# A nanobody against glutamyl-tRNA synthetase

The target is glutamyl-tRNA synthetase from Bacillales.

Target sequence: MNFGAEIVEMSDLFFRAEVNYDEEAKEVLAGEQVPEVLNAFLAEIDKLEEFRADGIKAAVKAIQKGTGHKGQKLFMPIRAAATGQTHGPDLMLAMELIGREKVMERVQKLLG

Starting nanobody, numbered sequentially: QVQLQESGGGLVEAGGSLRLSCLGSGLTSSIAIYGWFRQAPGKEREFVASIIVRLNIANYADSVKGRFTISRDNAKNTVYLQMSSLKPEDTAVYYCAGKSRNSDTVWGQGTQVTVSS

A model of the two together, with the target as the first chain:
């Protein structure tokens, strides 16, 4: 049973102010493709009229077309950057609830 | 600004039921997710339930699944926690929380629930 991990994810994702990166997330964020993926992600989500799950999903698909990265090499860096974790609830909905400004701030901090 | 106020706490016998209310005032339309948390003496505050406003999707801690129900009444700006099959270990101060996108969480002041055996 993953009772404790599920409760921590809900609290950490939505009700805490700061993001914490676990060791798996740090490893994902060290990937060679990550700067390209995250810069493209910032550009795409900045353009969205509304920061909703379906629009964010479309933005991620646009990154796939523009960079050629797909699957876990595309998706996991975004999850790690936005949430600090490599697993969790629906990522697009989670980002919608976190908010555009907080998501962009987290990603920008990683890109330095 | 948003303010949250809990009510409905009290003393109840084990096996009983109680409904908590969380009344919102101010810019409550900005709240994206509501939560209920609880804190027993000597313990850390723990998650109980949440509801996503736009989608009306609820989530629960395993310890309360099947016994507690979170719900929302838009017209009254009120979130409820219906508690059933109460146990002494449910004894705690219960807090309502609301979070707007990009913002910090707003917390209520809490309401005491005491479940006697």
């Amino acid at each position: 049973m993953n009772f404790g991990a599920e409760i921590v994810e809900m609290s950490d994702l939505f009700f805490r102010a700061e993001v914490n990166y676990d060791e798996e997330a740090k490893e994902v964020l060290a990937g060679e493709q990550v700067p390209e993926v995250l810069n493209a992600f910032l550009a795409e989500i900045d353009k969205l009229e509304e920061f909703r799950a379906d629009g964010i999903k479309a933005a991620v698909k646009a990154i796939q077309k523009g960079t050629g990265h797909k699957g876990q090499k595309l998706f996991m860096p975004i999850r790690a950057a936005a949430t600090g974790q490599t697993h969790g609830p629906d990522l697009m909905l989670a980002m919608e609830l976190i908010g555009r400004e907080k998501v962009m701030e987290r990603v920008q901090k990683l890109l330095g | 600004q948003v303010q949250l106020q809990e009510s409905g706490g009290g003393l109840v016998e084990a096996g009983g039921s109680l409904r908590l209310s969380c009344l919102g005032s101010g810019l409550t339309s900005s709240i994206a997710i509501y939560g209920w948390f609880r804190q027993a003496p000597g313990k850390e505050r723990e998650f109980v339930a949440s509801i996503i406003v736009r989608l009306n999707i609820a989530n629960y801690a395993d310890s309360v699944k099947g016994r507690f129900t979170i719900s929302r009444d838009n017209a009254k700006n009120t979130v409820y926690l219906q508690m059933s099959s109460l146990k002494p270990e449910d004894t705690a101060v219960y807090y309502c929380a609301g979070k707007s996108r990009n913002s910090d969480t707003v917390w209520g002041q809490g309401t005491q629930v005491t479940v006697s055996s």

Every structure and binding effect described here is computed rather than measured.

## The tip of CDR3

Q: Binder Asn102 hydrogen-bonds to the target backbone at Ile98 and from Arg100 to Lys102. If I change Asn102 to Asp, does predicted binding go down?

A: No, it holds about steady. The similarly shaped Asp keeps those bonds, though its charge sits near target Glu101. The starting design remains the template, the best design so far, on which each round builds.

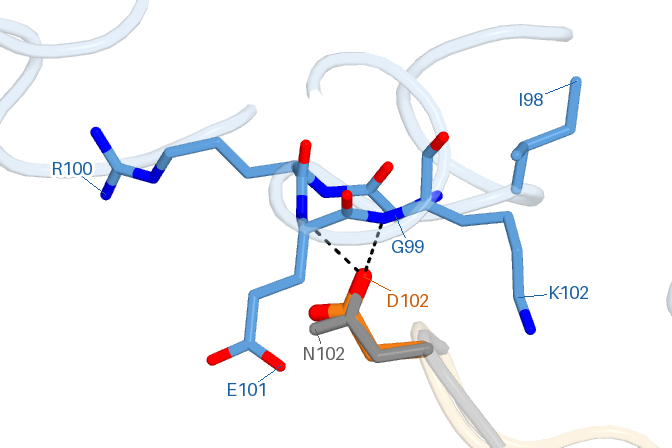
Asn102 to Asp, with the old side chain gray, the new one orange and target residues Ile98 to Lys102 blue. These views use one predicted model apiece and draw its polar contacts as dashes; only those that persist from model to model count as bonds in the text.

## CDR2 and the target's Leu93 to Leu97

Q: Binder Ile52 rests against target Leu97. Would Ile52 to Leu disrupt binding?

A: Yes, predicted binding is badly disrupted, and the variant has no reliable placement on the target. Both residues are hydrophobic, so the branching of Ile may be what matters.

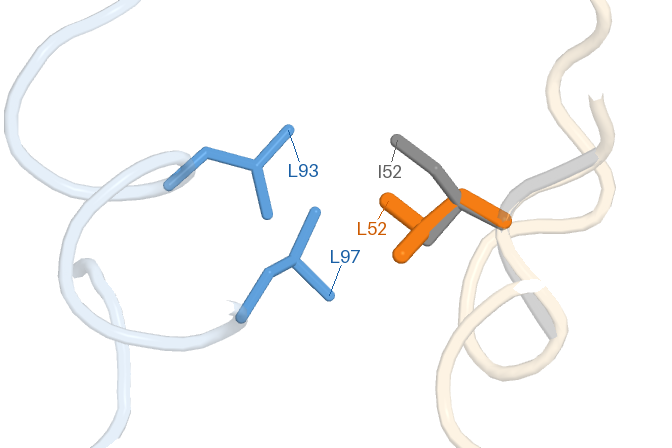
Ile52 to Leu, overlaid on the template near target Leu93 and Leu97.

Q: Binder Arg54 forms a salt bridge with target Glu96, close to the like-charged target Arg52. True or false: the Arg54 to Ala variant would outperform the template.

A: False, it is predicted to do far worse, with no dependable pose. The salt bridge probably outweighs any repulsion.

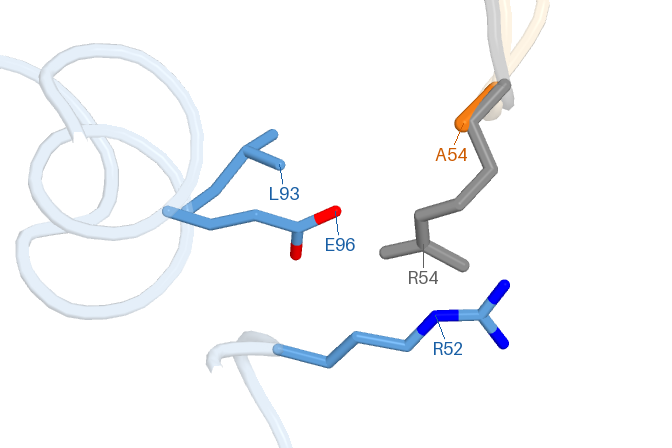
Arg54 to Ala, overlaid on the template near target Arg52, Leu93 and Glu96.

Q: Is binding better after Arg54 to Gly, at that same salt bridge, or not?

A: Not. The prediction is far worse, and the pose is again uncertain. Like Ala, Gly offers target Glu96 no charge to pair with.

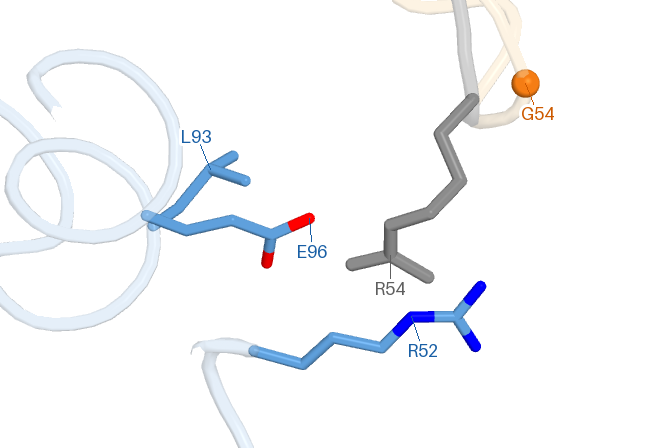
Arg54 to Gly, overlaid on the template near target Arg52, Leu93 and Glu96.

Q: Binder Leu55 lies against target Leu93. If I introduce Leu55 to Met, does predicted binding go down?

A: Yes, it drops sharply, and no clear binding position emerges. The longer, more flexible Met may fit less snugly than Leu.

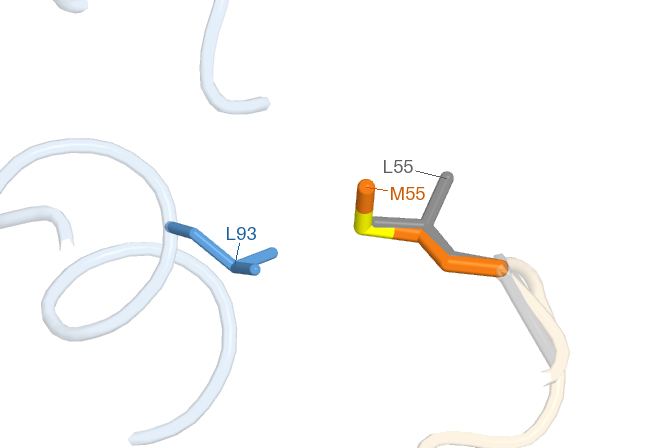
Leu55 to Met, overlaid on the template near target Leu93.

Q: Would Ile52 to Pro together with Arg54 to Gly, at the contacts with target Leu97 and Glu96, disrupt binding?

A: Yes, severely in the prediction, leaving no trustworthy pose. The Gly substitution does that alone, so the effect of Pro is unknown.

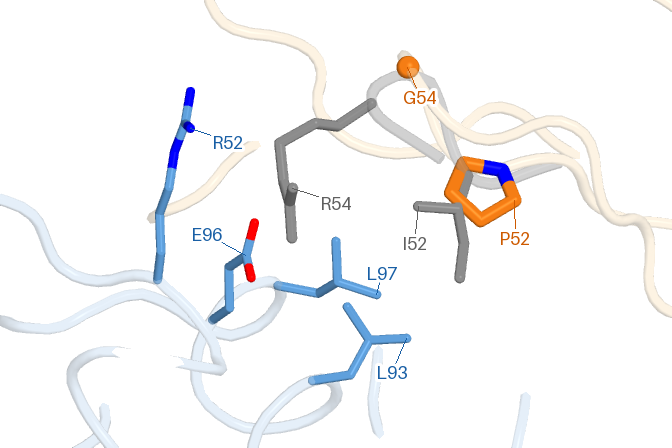
Ile52 to Pro and Arg54 to Gly, overlaid on the template near target Arg52, Glu96 and Leu97.

## Around target Phe15 and Leu97

Q: Binder Gly35 grazes target Phe15, while binder Arg101 lies along target Glu96, Leu97 and Gly99. True or false: Gly35 to Leu with Arg101 to Met would outperform the template.

A: False, the pair is expected to fall far short. With no settled pose and two simultaneous changes, the cause stays open.

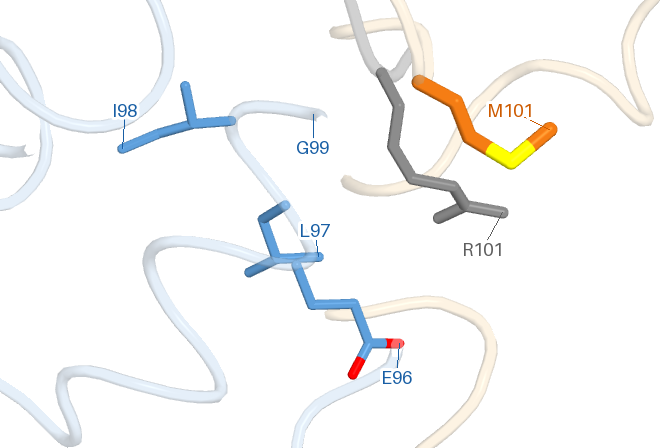
Arg101 to Met, overlaid on the template near target Glu96 to Gly99.

Q: Binder Tyr34 just brushes target Phe15, and binder Lys99 contacts target Phe14 and Phe15, near the like-charged target Lys102. Is binding better after Tyr34 to Phe with Lys99 to Met, or not?

A: Not. It is predicted to be much worse, with no convincing placement. Losing either polar group could be responsible.

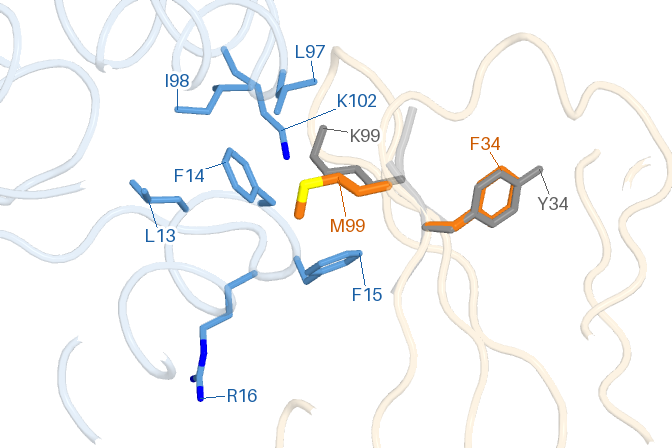
Tyr34 to Phe and Lys99 to Met, overlaid on the template near target Phe14, Phe15 and Lys102.

Q: Binder Thr105 touches target Phe15 and hydrogen-bonds to its backbone. If I introduce Thr105 to Pro, does predicted binding go down?

A: No, it goes up, and this becomes the template. Pro gives up the hydrogen bond but packs against target Phe15 and Arg16. Binder Trp107 now reaches Phe15 too, and binder Lys99 is no longer close to target Lys102. The rigid, nonpolar ring probably suits this aromatic patch and may steady the loop.

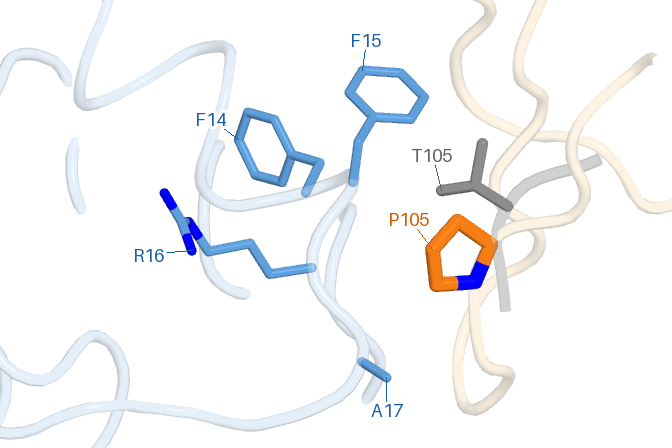
Thr105 to Pro beside target Phe14 to Ala17.

## Polar contacts of CDR2 and CDR3

Q: Binder Ile57 has no lasting contact with the target. Would Ile57 to Arg disrupt binding?

A: No, it enhances predicted binding and joins Pro105 in the template. Arg only skims target Leu93, which hardly explains the gain.

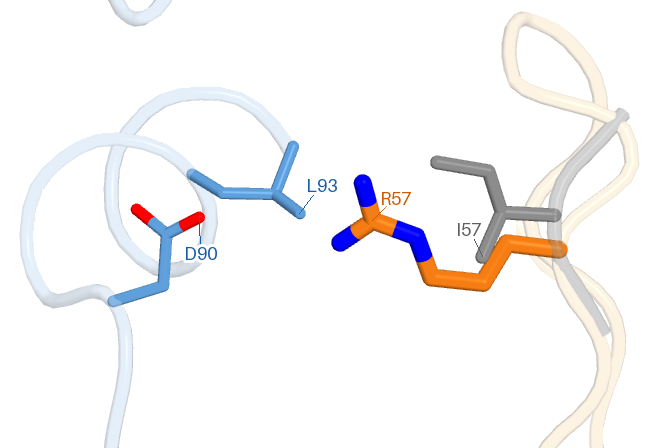
Ile57 to Arg near target Asp90 and Leu93.

Q: Binder Asn102 still grips the target backbone. True or false: on this template, Asn102 to Asp would come out ahead.

A: False, the two roughly tie in the prediction, so Asn stays. Asp keeps the same bonds, and binder Ile52 gains contact with target Leu93. Both Asn and Asp are good at capping the start of a helix, which is probably their role here.

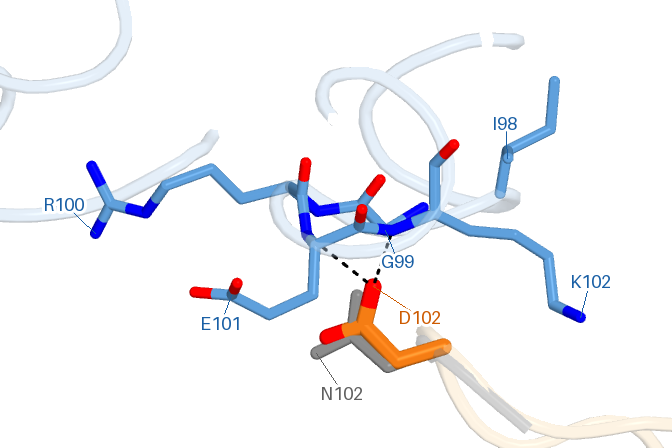
Asn102 to Asp beside target Ile98 to Lys102.

Q: Binder Arg54 pairs with target Glu96 and now also leans on target Arg52. Is binding better after Arg54 to Gln, or not?

A: Not. It is predicted to be worse. Gln scarcely reaches Glu96, and a new bond from binder Arg101 to that residue's backbone does not compensate. All three neutral replacements lose ground, suggesting that the positive charge matters.

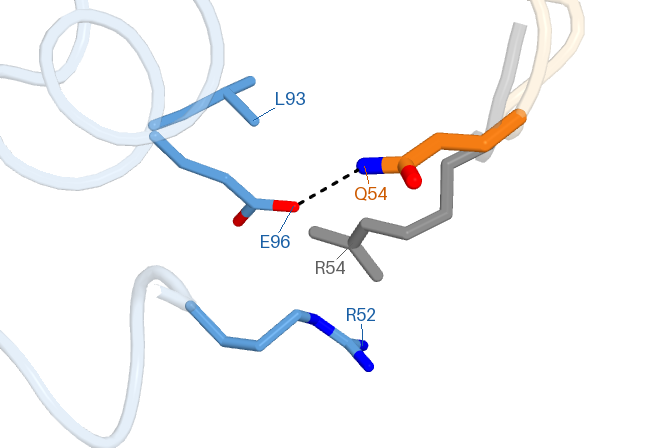
Arg54 to Gln near target Arg52, Leu93 and Glu96.

Q: Binder Lys99 contacts target Phe14 and bonds to the backbone of target Ile98, while binder Ser100 grazes target Leu97. If I introduce Lys99 to Pro and Ser100 to Asp, does predicted binding go down?

A: Yes, steeply. Pro meets target Phe15, and Asp only brushes target Lys102. Despite some new contacts elsewhere, binder Asn102 loses its bonds to target Ile98 and Arg100. The pair probably reshapes CDR3, though neither substitution can be singled out.

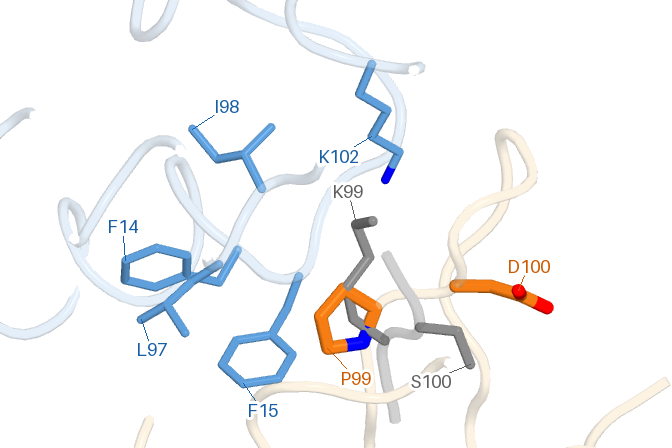
Lys99 to Pro and Ser100 to Asp near target Phe14, Phe15, Ile98 and Lys102.

## Side-chain size in CDR1 and CDR3

Q: Binder Thr28 makes no steady target contact, and binder Gly35 only grazes target Phe15. Would Thr28 to Val with Gly35 to Trp disrupt binding?

A: No, predicted binding improves, and both enter the template. Val stays clear of the target, while Trp packs against target Phe14 and Phe15 and hydrogen-bonds to the backbone of target Glu9. The pose shifts: binder Ile33 leaves both rings, and binder Pro105 gains Phe14. In this pose, binder Arg57 forms a salt bridge with Glu9. Trp filling space beside the rings is the likelier cause, but it is not tested alone.

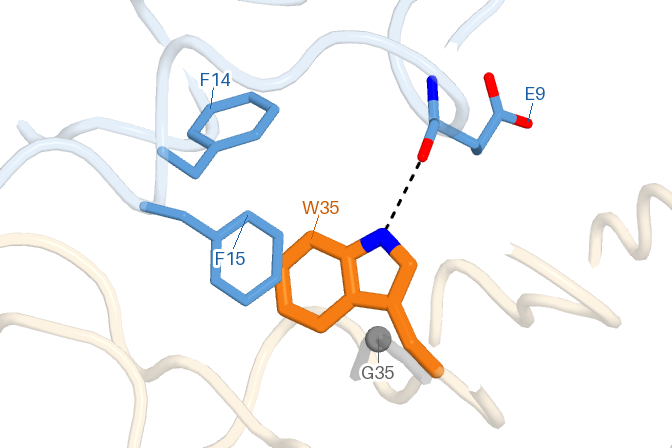
Gly35 to Trp beside target Glu9, Phe14 and Phe15.

Q: Binder Ser100 lightly touches target Leu97. True or false: the Ser100 to Trp variant would outperform the template.

A: False, it is predicted to do much worse. Trp finds no steady contact, although binder Arg101 gains a salt bridge with target Glu96. The contacts do not account for the loss, but the bulk may strain the loop.

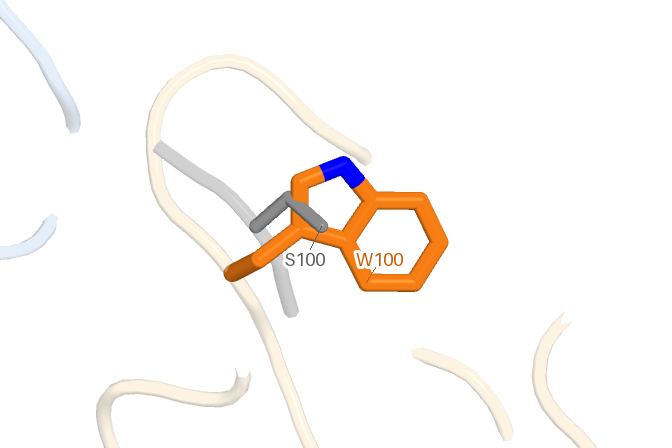
Ser100 to Trp, with no target residue close enough to be drawn.

Q: Binder Asn102 holds the target backbone at Ile98 and from Arg100 to Lys102. Is binding better after Asn102 to His, or not?

A: Not. The prediction is far worse. His bonds only to target Glu101, the pose moves, and binder Arg101 loses target Gly99. The ring probably cannot fit where Asn and Asp do.

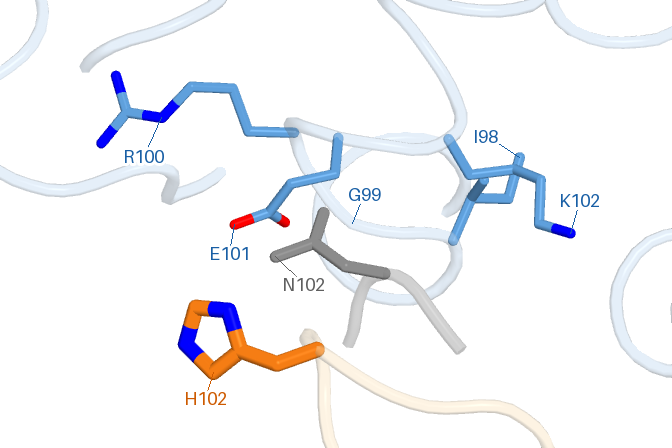
Asn102 to His near target Ile98 to Lys102.

## The whole interface

The best design carries Thr28 to Val, Gly35 to Trp, Ile57 to Arg and Thr105 to Pro. It is predicted to bind far better than the start, with a confidently modelled interface.

Final sequence: QVQLQESGGGLVEAGGSLRLSCLGSGLVSSIAIYWWFRQAPGKEREFVASIIVRLNRANYADSVKGRFTISRDNAKNTVYLQMSSLKPEDTAVYYCAGKSRNSDPVWGQGTQVTVSS

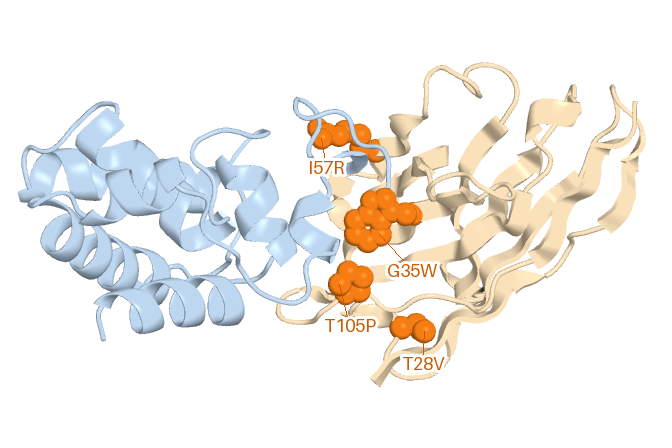
The final complex, with the target pale blue, the binder pale orange and the changed side chains as orange spheres.

The predictions favor aromatic and nonpolar side chains around target Phe14 and Phe15, supplied by binder Trp35, Phe37, Pro105 and Trp107. Target Leu93 and Leu97 suit binder Leu55 and Ile52, where even similar hydrophobic replacements fare badly. Target Glu96 calls for the positive charge of binder Arg54, and target Glu9 pairs with binder Arg57. The target backbone from Ile98 to Lys102 wants a compact hydrogen-bonding residue, Asn or Asp, at binder position 102.

The predictions argue against neutral residues at binder position 54, Trp at 100 and His at 102. Binder Lys99 and Arg101 are best kept too, although the evidence there comes only from paired substitutions.